# Mutating a minibinder against a DUF464 protein

Our target was the DUF464-containing protein from Allobaculum stercoricanis.

Target sequence: MIRIKVQTKESEIDTIEISGHAMSGPYGQDLVCAGVSAIALSSLNAMDELYPNCCEMSASQNKILIKVVKNSRSVQDVLNFLCTQLDMMMRSYPDHIQLDKR

Starting binder: GPFVDISDIDFSDPKLLKFLEKLRFTQFMIYKKFQAKIEEEEEEAEEEGDEEEVEEAEEAARAAKVVFERQLRLILMMLKKAKEAQ

The two are predicted to dock like this:
Amino acid sequence: MIRIKVQTKESEIDTIEISGHAMSGPYGQDLVCAGVSAIALSSLNAMDELYPNCCEMSASQNKILIKVVKNSRSVQDVLNFLCTQLDMMMRSYPDHIQLDKR
Amino acid sequence: GPFVDISDIDFSDPKLLKFLEKLRFTQFMIYKKFQAKIEEEEEEAEEEGDEEEVEEAEEAARAAKVVFERQLRLILMMLKKAKEAQ
């Protein structure tokens, strides 16, 4: 199960955490993990270029964390775009992705 | 974790090809809806003479475009590899 946790502060995104494993296939045939990778990794790379030092971003073997440190409308629009894409993935693969927004 | 190393993906799987084509289409539709909303906000700001809101909407549209283009580039590269492996 991939777990996506979105924490908000005053109705704006503060933290996005992506963890776990989809378990949708063996031996690099995990389509759900491939889709999450394509969306999330490219978004992190784009945000790091566009808005350096606006988010603390970390990626480990088991977790990706994005934390807003310098907020703006543009940062929020990009993060909401990412969350909309992740929500679409969850709706397509509800047995493999759990999304929780608080 | 929640990511697959691109080097570990089995690009010969025909299910991956279909999945990536769906992903590309869905991502494009979400991007179009997002851009349409920003354009609507920009037009409203222009009618009100709010130059700061116009500039913010223009920056938001450019940022979303860069994010979308980065995502699309990766998906298209994966699609190319999947088609070559067929």
């Amino acid at each position: 199960m991939i777990r996506i946790k979105v924490q908000t502060k005053e109705s704006e995104i503060d933290t996005i955490e992506i963890s776990g494993h989809a378990m949708s296939g063996p031996y690099g045939q995990d389509l759900v993990c491939a889709g999450v990778s394509a969306i999330a990794l490219s978004s992190l790379n784009a945000m790091d270029e566009l808005y350096p030092n606006c988010c603390e971003m970390s990626a480990s073997q088991n977790k990706i964390l994005i934390k807003v440190v310098k907020n703006s409308r543009s940062v929020q629009d990009v993060l909401n775009f990412l969350c909309t894409q992740l929500d679409m993935m969850m709706r397509s693969y509800p047995d493999h992705i759990q999304l929780d927004k608080r | 974790g929640p990511f697959v190393d691109i080097s570990d993906i089995d690009f010969s799987d025909p299910k991956l090809l279909k999945f990536l084509e769906k992903l590309r289409f869905t991502q494009f539709m979400i991007y179009k809806k997002f851009q349409a909303k920003i354009e609507e906000e920009e037009e409203e700001a222009e009618e009100e003479g709010d130059e700061e809101e116009v500039e913010e909407a223009e920056e938001a549209a450019r940022a979303a475009k860069v994010v979308f283009e980065r995502q699309l580039r990766l998906i298209l590269m994966m699609l190319k590899k999947a088609k070559e492996a067929q």

Every structure and outcome here came from a model's prediction, and none from an experiment.

## Round 1: Val66Thr

Let's begin in the binder's second helix, where Val66 rested against the target's Leu50. The Val66Thr variant's predicted affinity sank below that of the starting design. The model could not place it with confidence. A hydroxyl may suit a leucine neighbor less well than a methyl, at least in this background.

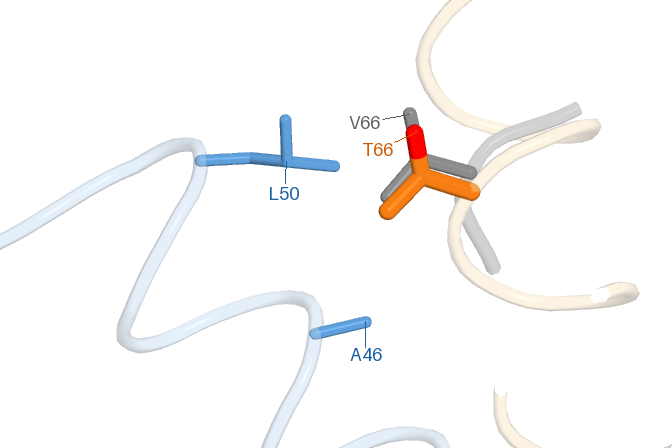
Val66Thr beside target Ala46 and Leu50, with the old side chain in gray, the new one in orange and target residues in blue. Throughout, dashed lines are the polar contacts of just the one model drawn; the text counts only contacts that most of the models share.

## Round 2: Thr26Ser

In the binder's first helix, Thr26 leaned on the target's Met88. Thr26Ser made predicted binding weaker, and the pose was uncertain. Serine lacks threonine's methyl group, so it perhaps offered the methionine too little nonpolar surface.

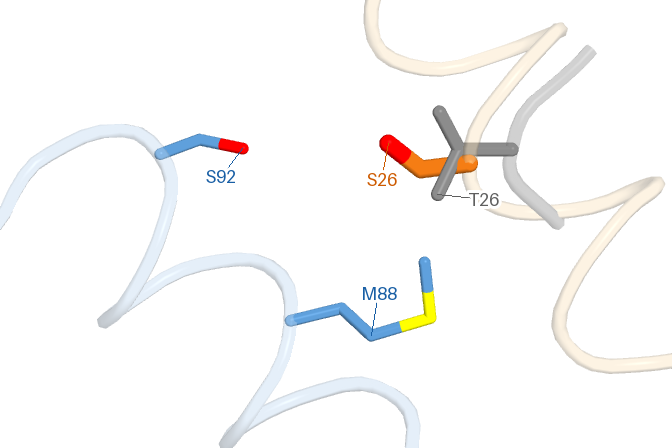
Thr26Ser with target Met88 and Ser92.

## Round 3: Asp10Leu

Asp10, in the binder's opening loop, only grazed the target's Tyr27. The predicted verdict on Asp10Leu was a loss. No reliable pose emerged, and so faint an original contact does not explain why.

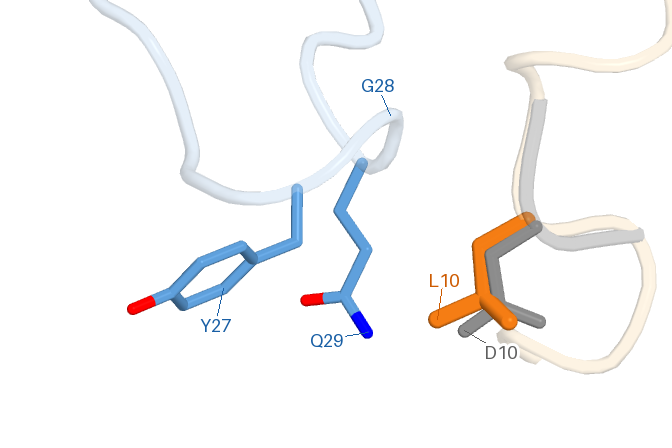
Asp10Leu laid onto the earlier design's pose, near target Tyr27, Gly28 and Gln29.

## Round 4: Ile75Gln

Back in the second helix, the binder's Ile75 just brushed the target's Ala38. With Ile75Gln, the modelled complex seemed more loosely bound, and its arrangement was in doubt. The isoleucine may have supported nonpolar packing within the binder, although the contacts cannot tell us.

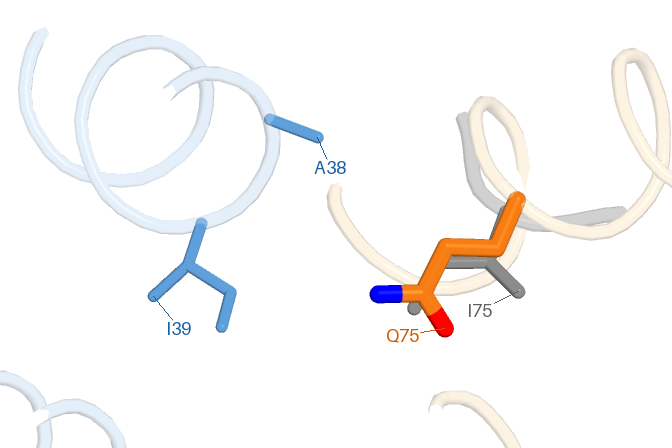
Ile75Gln with target Ala38 and Ile39.

## Round 5: Val67Trp

The binder's Val67 nestled among the target's Ser43, Ala46, Val78 and Phe81. Bearing Val67Trp, the binder was predicted to hold the target less strongly, and it found no convincing placement. Tryptophan was probably too large for a hollow that valine already filled.

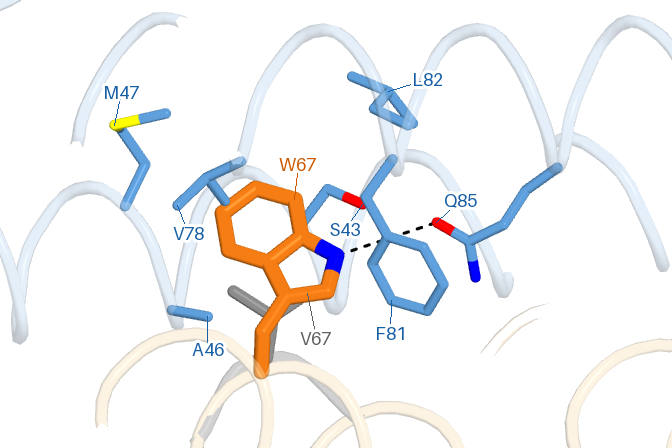
Val67Trp amid target residues including Ser43, Ala46, Val78 and Phe81.

## Round 6: Phe3Tyr + Ile30Leu + Phe34Tyr + Glu59Met

Here the mutations came as a group. The binder's Phe3 lay against target Val36, Ser37, Leu41 and Ile64. Its Ile30 met target Phe81, Thr84, Gln85 and Met88, its Phe34 met Asp77 and Phe81, and its Glu59 skimmed Tyr51 and Ser74.

Incorporating the set reduced predicted affinity. With no dependable pose, we could not blame any one mutation, and the starting sequence remained the working design.

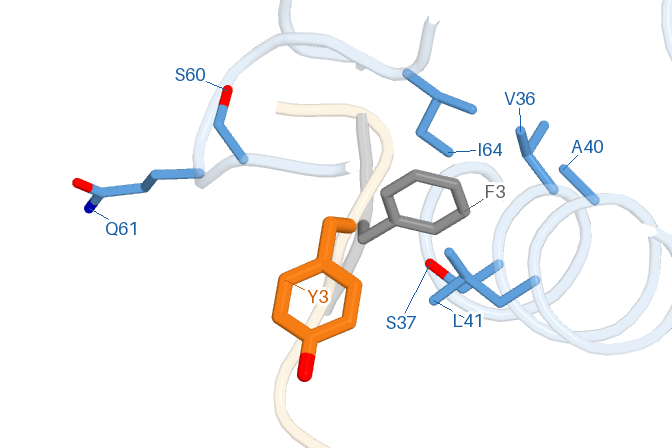
Phe3Tyr among target residues including Val36, Ser37, Leu41 and Ile64.

## Round 7: Val4Phe + Leu23Phe + Gln35Met + Val66Thr

The binder's Val4 touched target Cys33 and made a backbone hydrogen bond to Ser37. Its Leu23 hardly reached target Gly35, Ile39 and Met89, its Gln35 had no lasting partner, and its Val66 sat against Leu50.

This variant's predicted affinity rose far above the working design's, and we carried the whole set forward. Phe23 now pressed against the target residues that leucine had only approached. Phe4 lay on target Cys33 and Ser37 without the hydrogen bond, Thr66 kept Leu50, and Met35 stayed unengaged. Elsewhere, binder Lys15 gained a hydrogen bond to target Tyr27, and binder Glu56 a salt bridge to Arg73.

Larger rings filling nonpolar space are a plausible explanation, but no mutation was isolated as the cause. Notice that Val66Thr, unfavorable alone, may simply have come along for the ride.

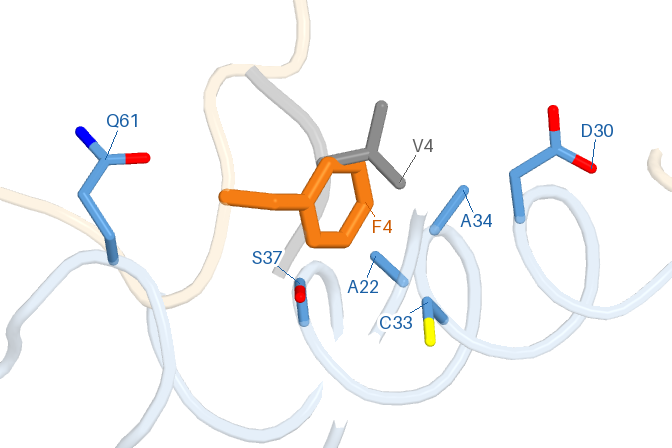
Val4Phe with target residues including Cys33, Ala34 and Ser37.

## Round 8: Ala57Glu

Ala57, in the binder's second helix, had no consistent contact with the target. Ala57Glu made predicted binding much weaker and left the pose unresolved. The contacts offer no explanation, though another charge beside binder Glu53 and Glu56 might have unsettled the helix.

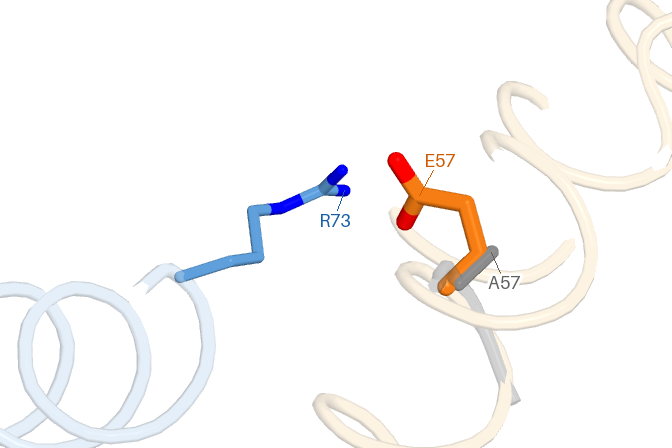
Ala57Glu laid onto the earlier design's pose, near target Arg73.

## Round 9: Lys22Arg

The binder's Lys22, in the first helix, made only glancing contact with target Tyr93. The computed verdict on Lys22Arg was a loss. Arginine kept the positive charge and the same marginal contact, so the interface gave no clear reason.

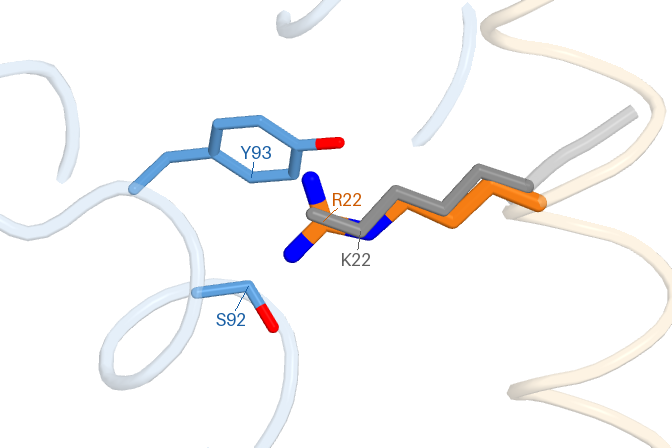
Lys22Arg with target Ser92 and Tyr93.

## Round 10: Tyr31Phe

Further along that helix, the binder's Tyr31 lay against target Phe81. With Tyr31Phe, the modelled complex seemed more tightly bound, and the mutation joined the working design. The ring still met Phe81. Since only the hydroxyl had gone, we can infer that this spot preferred a wholly nonpolar ring.

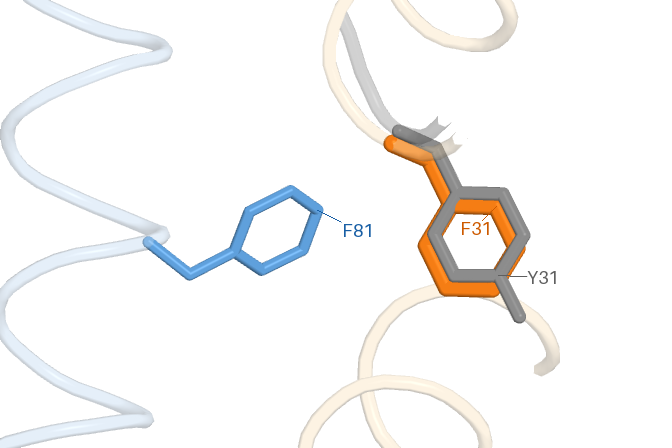
Tyr31Phe next to target Phe81.

## Round 11: Ala60Gly

The binder's Ala60, in the second helix, rested on target Asp77. Bearing Ala60Gly, the binder was predicted to hold the target more strongly, so we kept this too.

Gly60 made a backbone hydrogen bond to target Ser74. Binder Pro2 gained contact with target Gly20 and Asn62, while binder Glu56 lost its salt bridge to Arg73. Glycine usually destabilizes a helix, but removing the methyl may have let the backbone approach the target more closely.

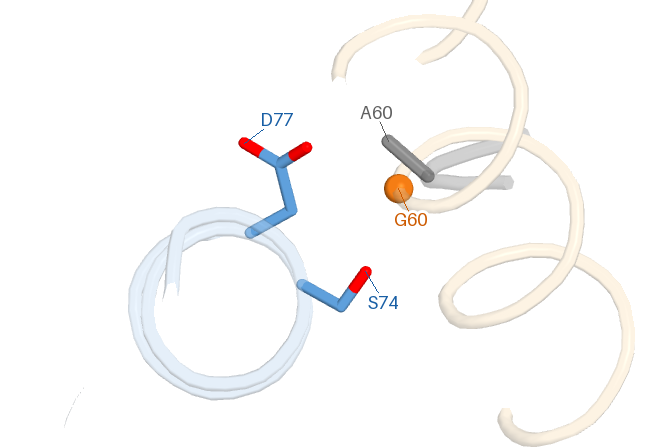
Ala60Gly with target Ser74 and Asp77.

## Round 12: Phe34Gln

By now the binder's Phe34 covered target Asp77, Asn80 and Phe81. Incorporating Phe34Gln left predicted affinity about the same, and we did not adopt it. Glutamine still touched Phe81 and hydrogen-bonded to the backbone of Asp77, while contacts shifted in the binder's opening loop. The new bond perhaps compensated for the missing ring.

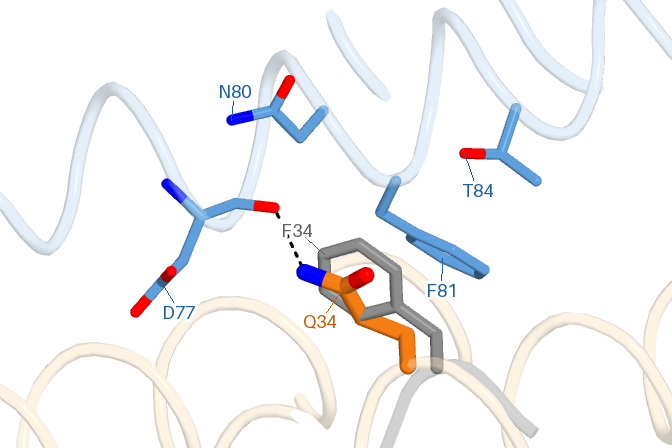
Phe34Gln with target Asp77, Asn80, Phe81 and Thr84.

## Round 13: Ala64Ile

In the second helix, the binder's Ala64 fell almost short of target Val78 and Phe81. The Ala64Ile variant's predicted affinity stayed roughly level, so the working design kept alanine. Isoleucine reached target Asp77 and Phe81, and the binder's opening loop traded some contacts for others. There was apparently room, but filling it brought no net benefit.

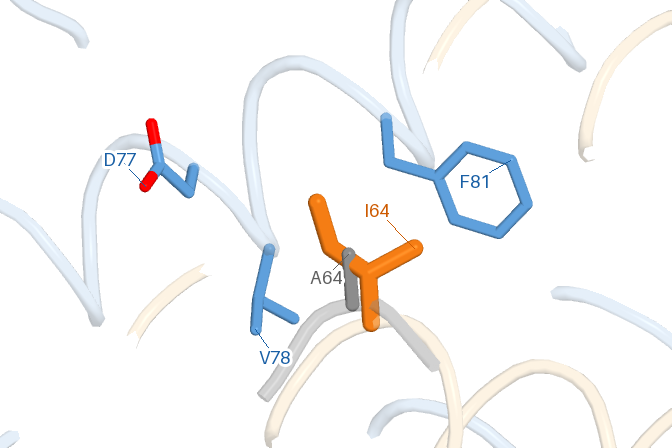
Ala64Ile with target Asp77, Val78 and Phe81.

## Round 14: Asp13Phe + Gln27Thr + Gln71Met + Leu74Gln

The binder's Asp13, in the loop, had no regular partner. Its Gln27 touched target Ile39 and hydrogen-bonded to Gln85. Its Gln71 lay against target Ile39 and Ser42, with hydrogen bonds to Ser43, Gln85 and the Ile39 backbone. Its Leu74 rested on target Ala38.

Together, these mutations made predicted binding much weaker. Met71 retained packing but none of the hydrogen bonds, and Thr27 scarcely reached target Gln85. Gln74 exchanged Ala38 for a hydrogen bond to target Ser42, and Phe13 found target Gln29 and Leu31. Losing the glutamines' polar network was the likeliest cause, though we could not separate the effects.

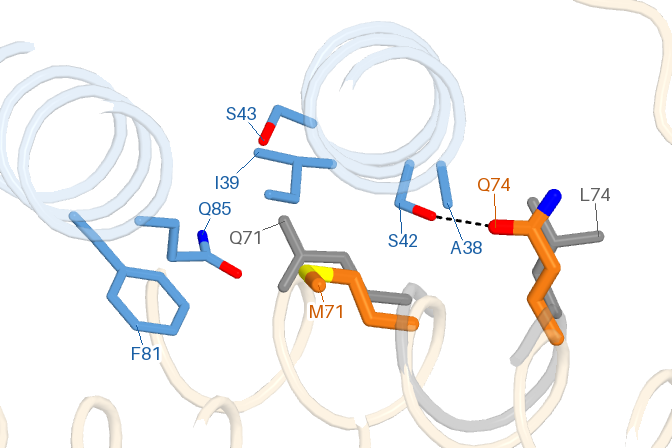
Gln71Met and Leu74Gln with target residues including Ala38, Ile39, Ser42, Ser43 and Gln85.

## Round 15: Arg70Leu

The binder's Arg70 lay across target Ala46 and formed a salt bridge with Glu49. For Arg70Leu, the predicted verdict was a loss. Leucine preserved the Ala46 contact but could not pair with the glutamate, which suggests that the charge mattered.

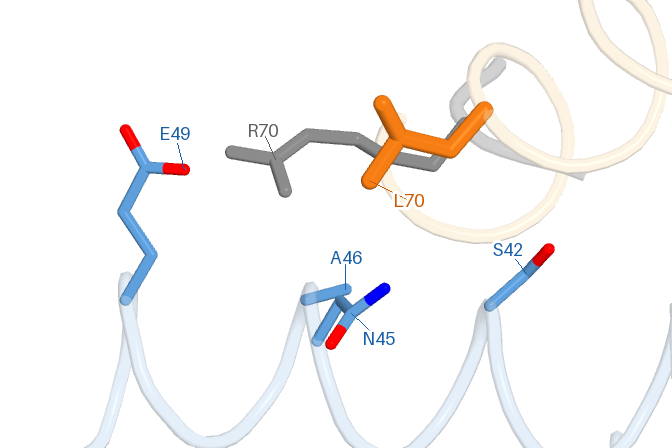
Arg70Leu with target Ser42, Asn45, Ala46 and Glu49.

## Round 16: Glu59Leu

The binder's Glu59 sat at the fringe of target Tyr51 and Ser74. With Glu59Leu, the modelled complex seemed more loosely bound. Leucine engaged those residues no better, so it may merely have put a greasy side chain in an exposed place.

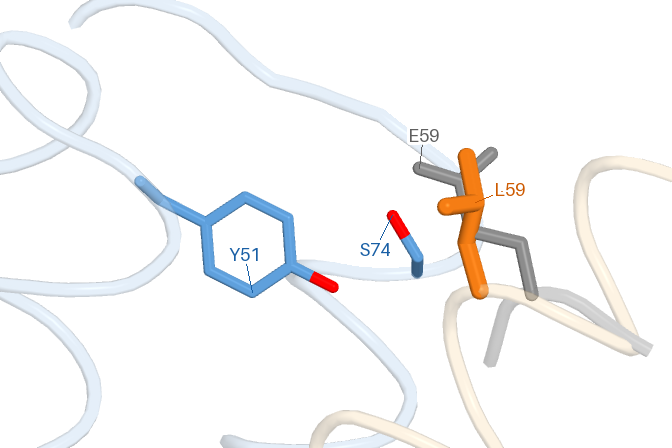
Glu59Leu with target Tyr51 and Ser74.

## Round 17: Phe3Tyr

Let's return to the binder's Phe3, which now lay along target Asn62, Lys63 and Ile64. Bearing Phe3Tyr alone, the binder was predicted to bind with about unchanged strength, and we kept phenylalanine. Tyrosine only skirted target Ser37, Ser60, Gln61 and Asn62, suggesting that this end of the loop could shift at little cost.

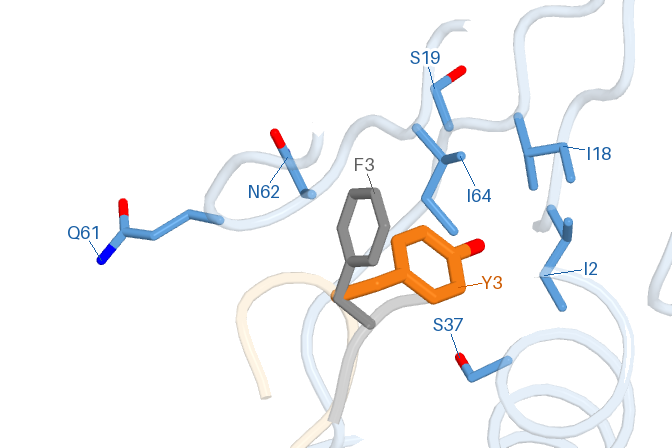
Phe3Tyr with target residues including Ser37, Gln61, Asn62 and Ile64.

## Round 18: Phe68Asp

The binder's Phe68, in the second helix, leaned against target Phe81. Incorporating Phe68Asp sharply reduced predicted affinity, and the model could no longer settle on a pose. Aspartate probably both removed aromatic packing and forced a charge into nonpolar surroundings.

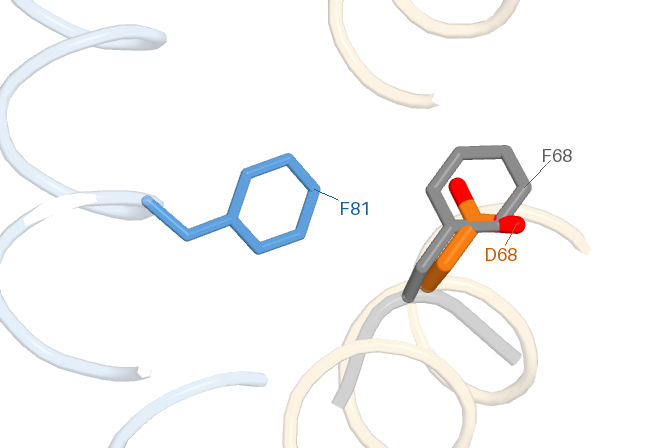
Phe68Asp beside target Phe81.

## What the predictions favor

The best design overall carried Val4Phe + Leu23Phe + Tyr31Phe + Gln35Met + Ala60Gly + Val66Thr. Its predicted binding was far better than at the start, and its interface was modelled with confidence.

Final binder: GPFFDISDIDFSDPKLLKFLEKFRFTQFMIFKKFMAKIEEEEEEAEEEGDEEEVEEAEEGARAAKTVFERQLRLILMMLKKAKEAQ

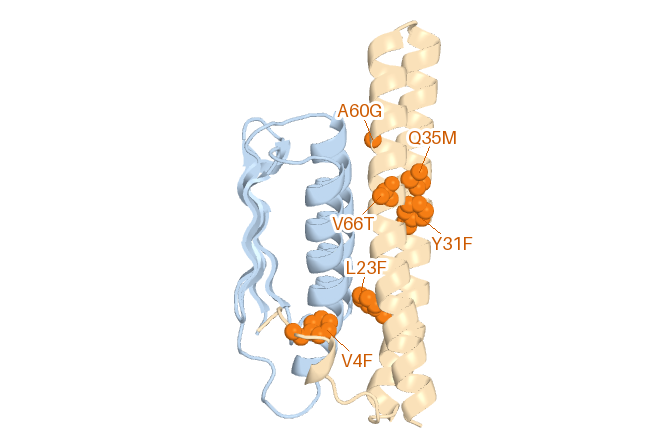
The final complex, with the target in pale blue, the binder in pale orange and side chains that differ from the start as orange spheres.

So what did this target want? The predictions favored nonpolar cover for its Phe81, with phenylalanine at binder positions 31 and 68 and a compact valine at 67. Binder position 34 accepted either phenylalanine or glutamine. Binder Phe23, against target Gly35, Ile39 and Met89, and Phe4, near Ser37, belonged to the most successful set of mutations, though neither was tested alone.

The predictions also favored specific polar partners: arginine at binder position 70 for target Glu49, and probably glutamines at 27 and 71 for target Gln85 and its surroundings. Binder Glu41 and Glu53 paired with target Arg73 but were never varied. At binder position 60, glycine did better than alanine.

The changes to avoid, by these predictions, were great bulk at binder position 67, an acid at 57 or 68, loss of the charge at 70, and leucine at the peripheral positions 10 and 59.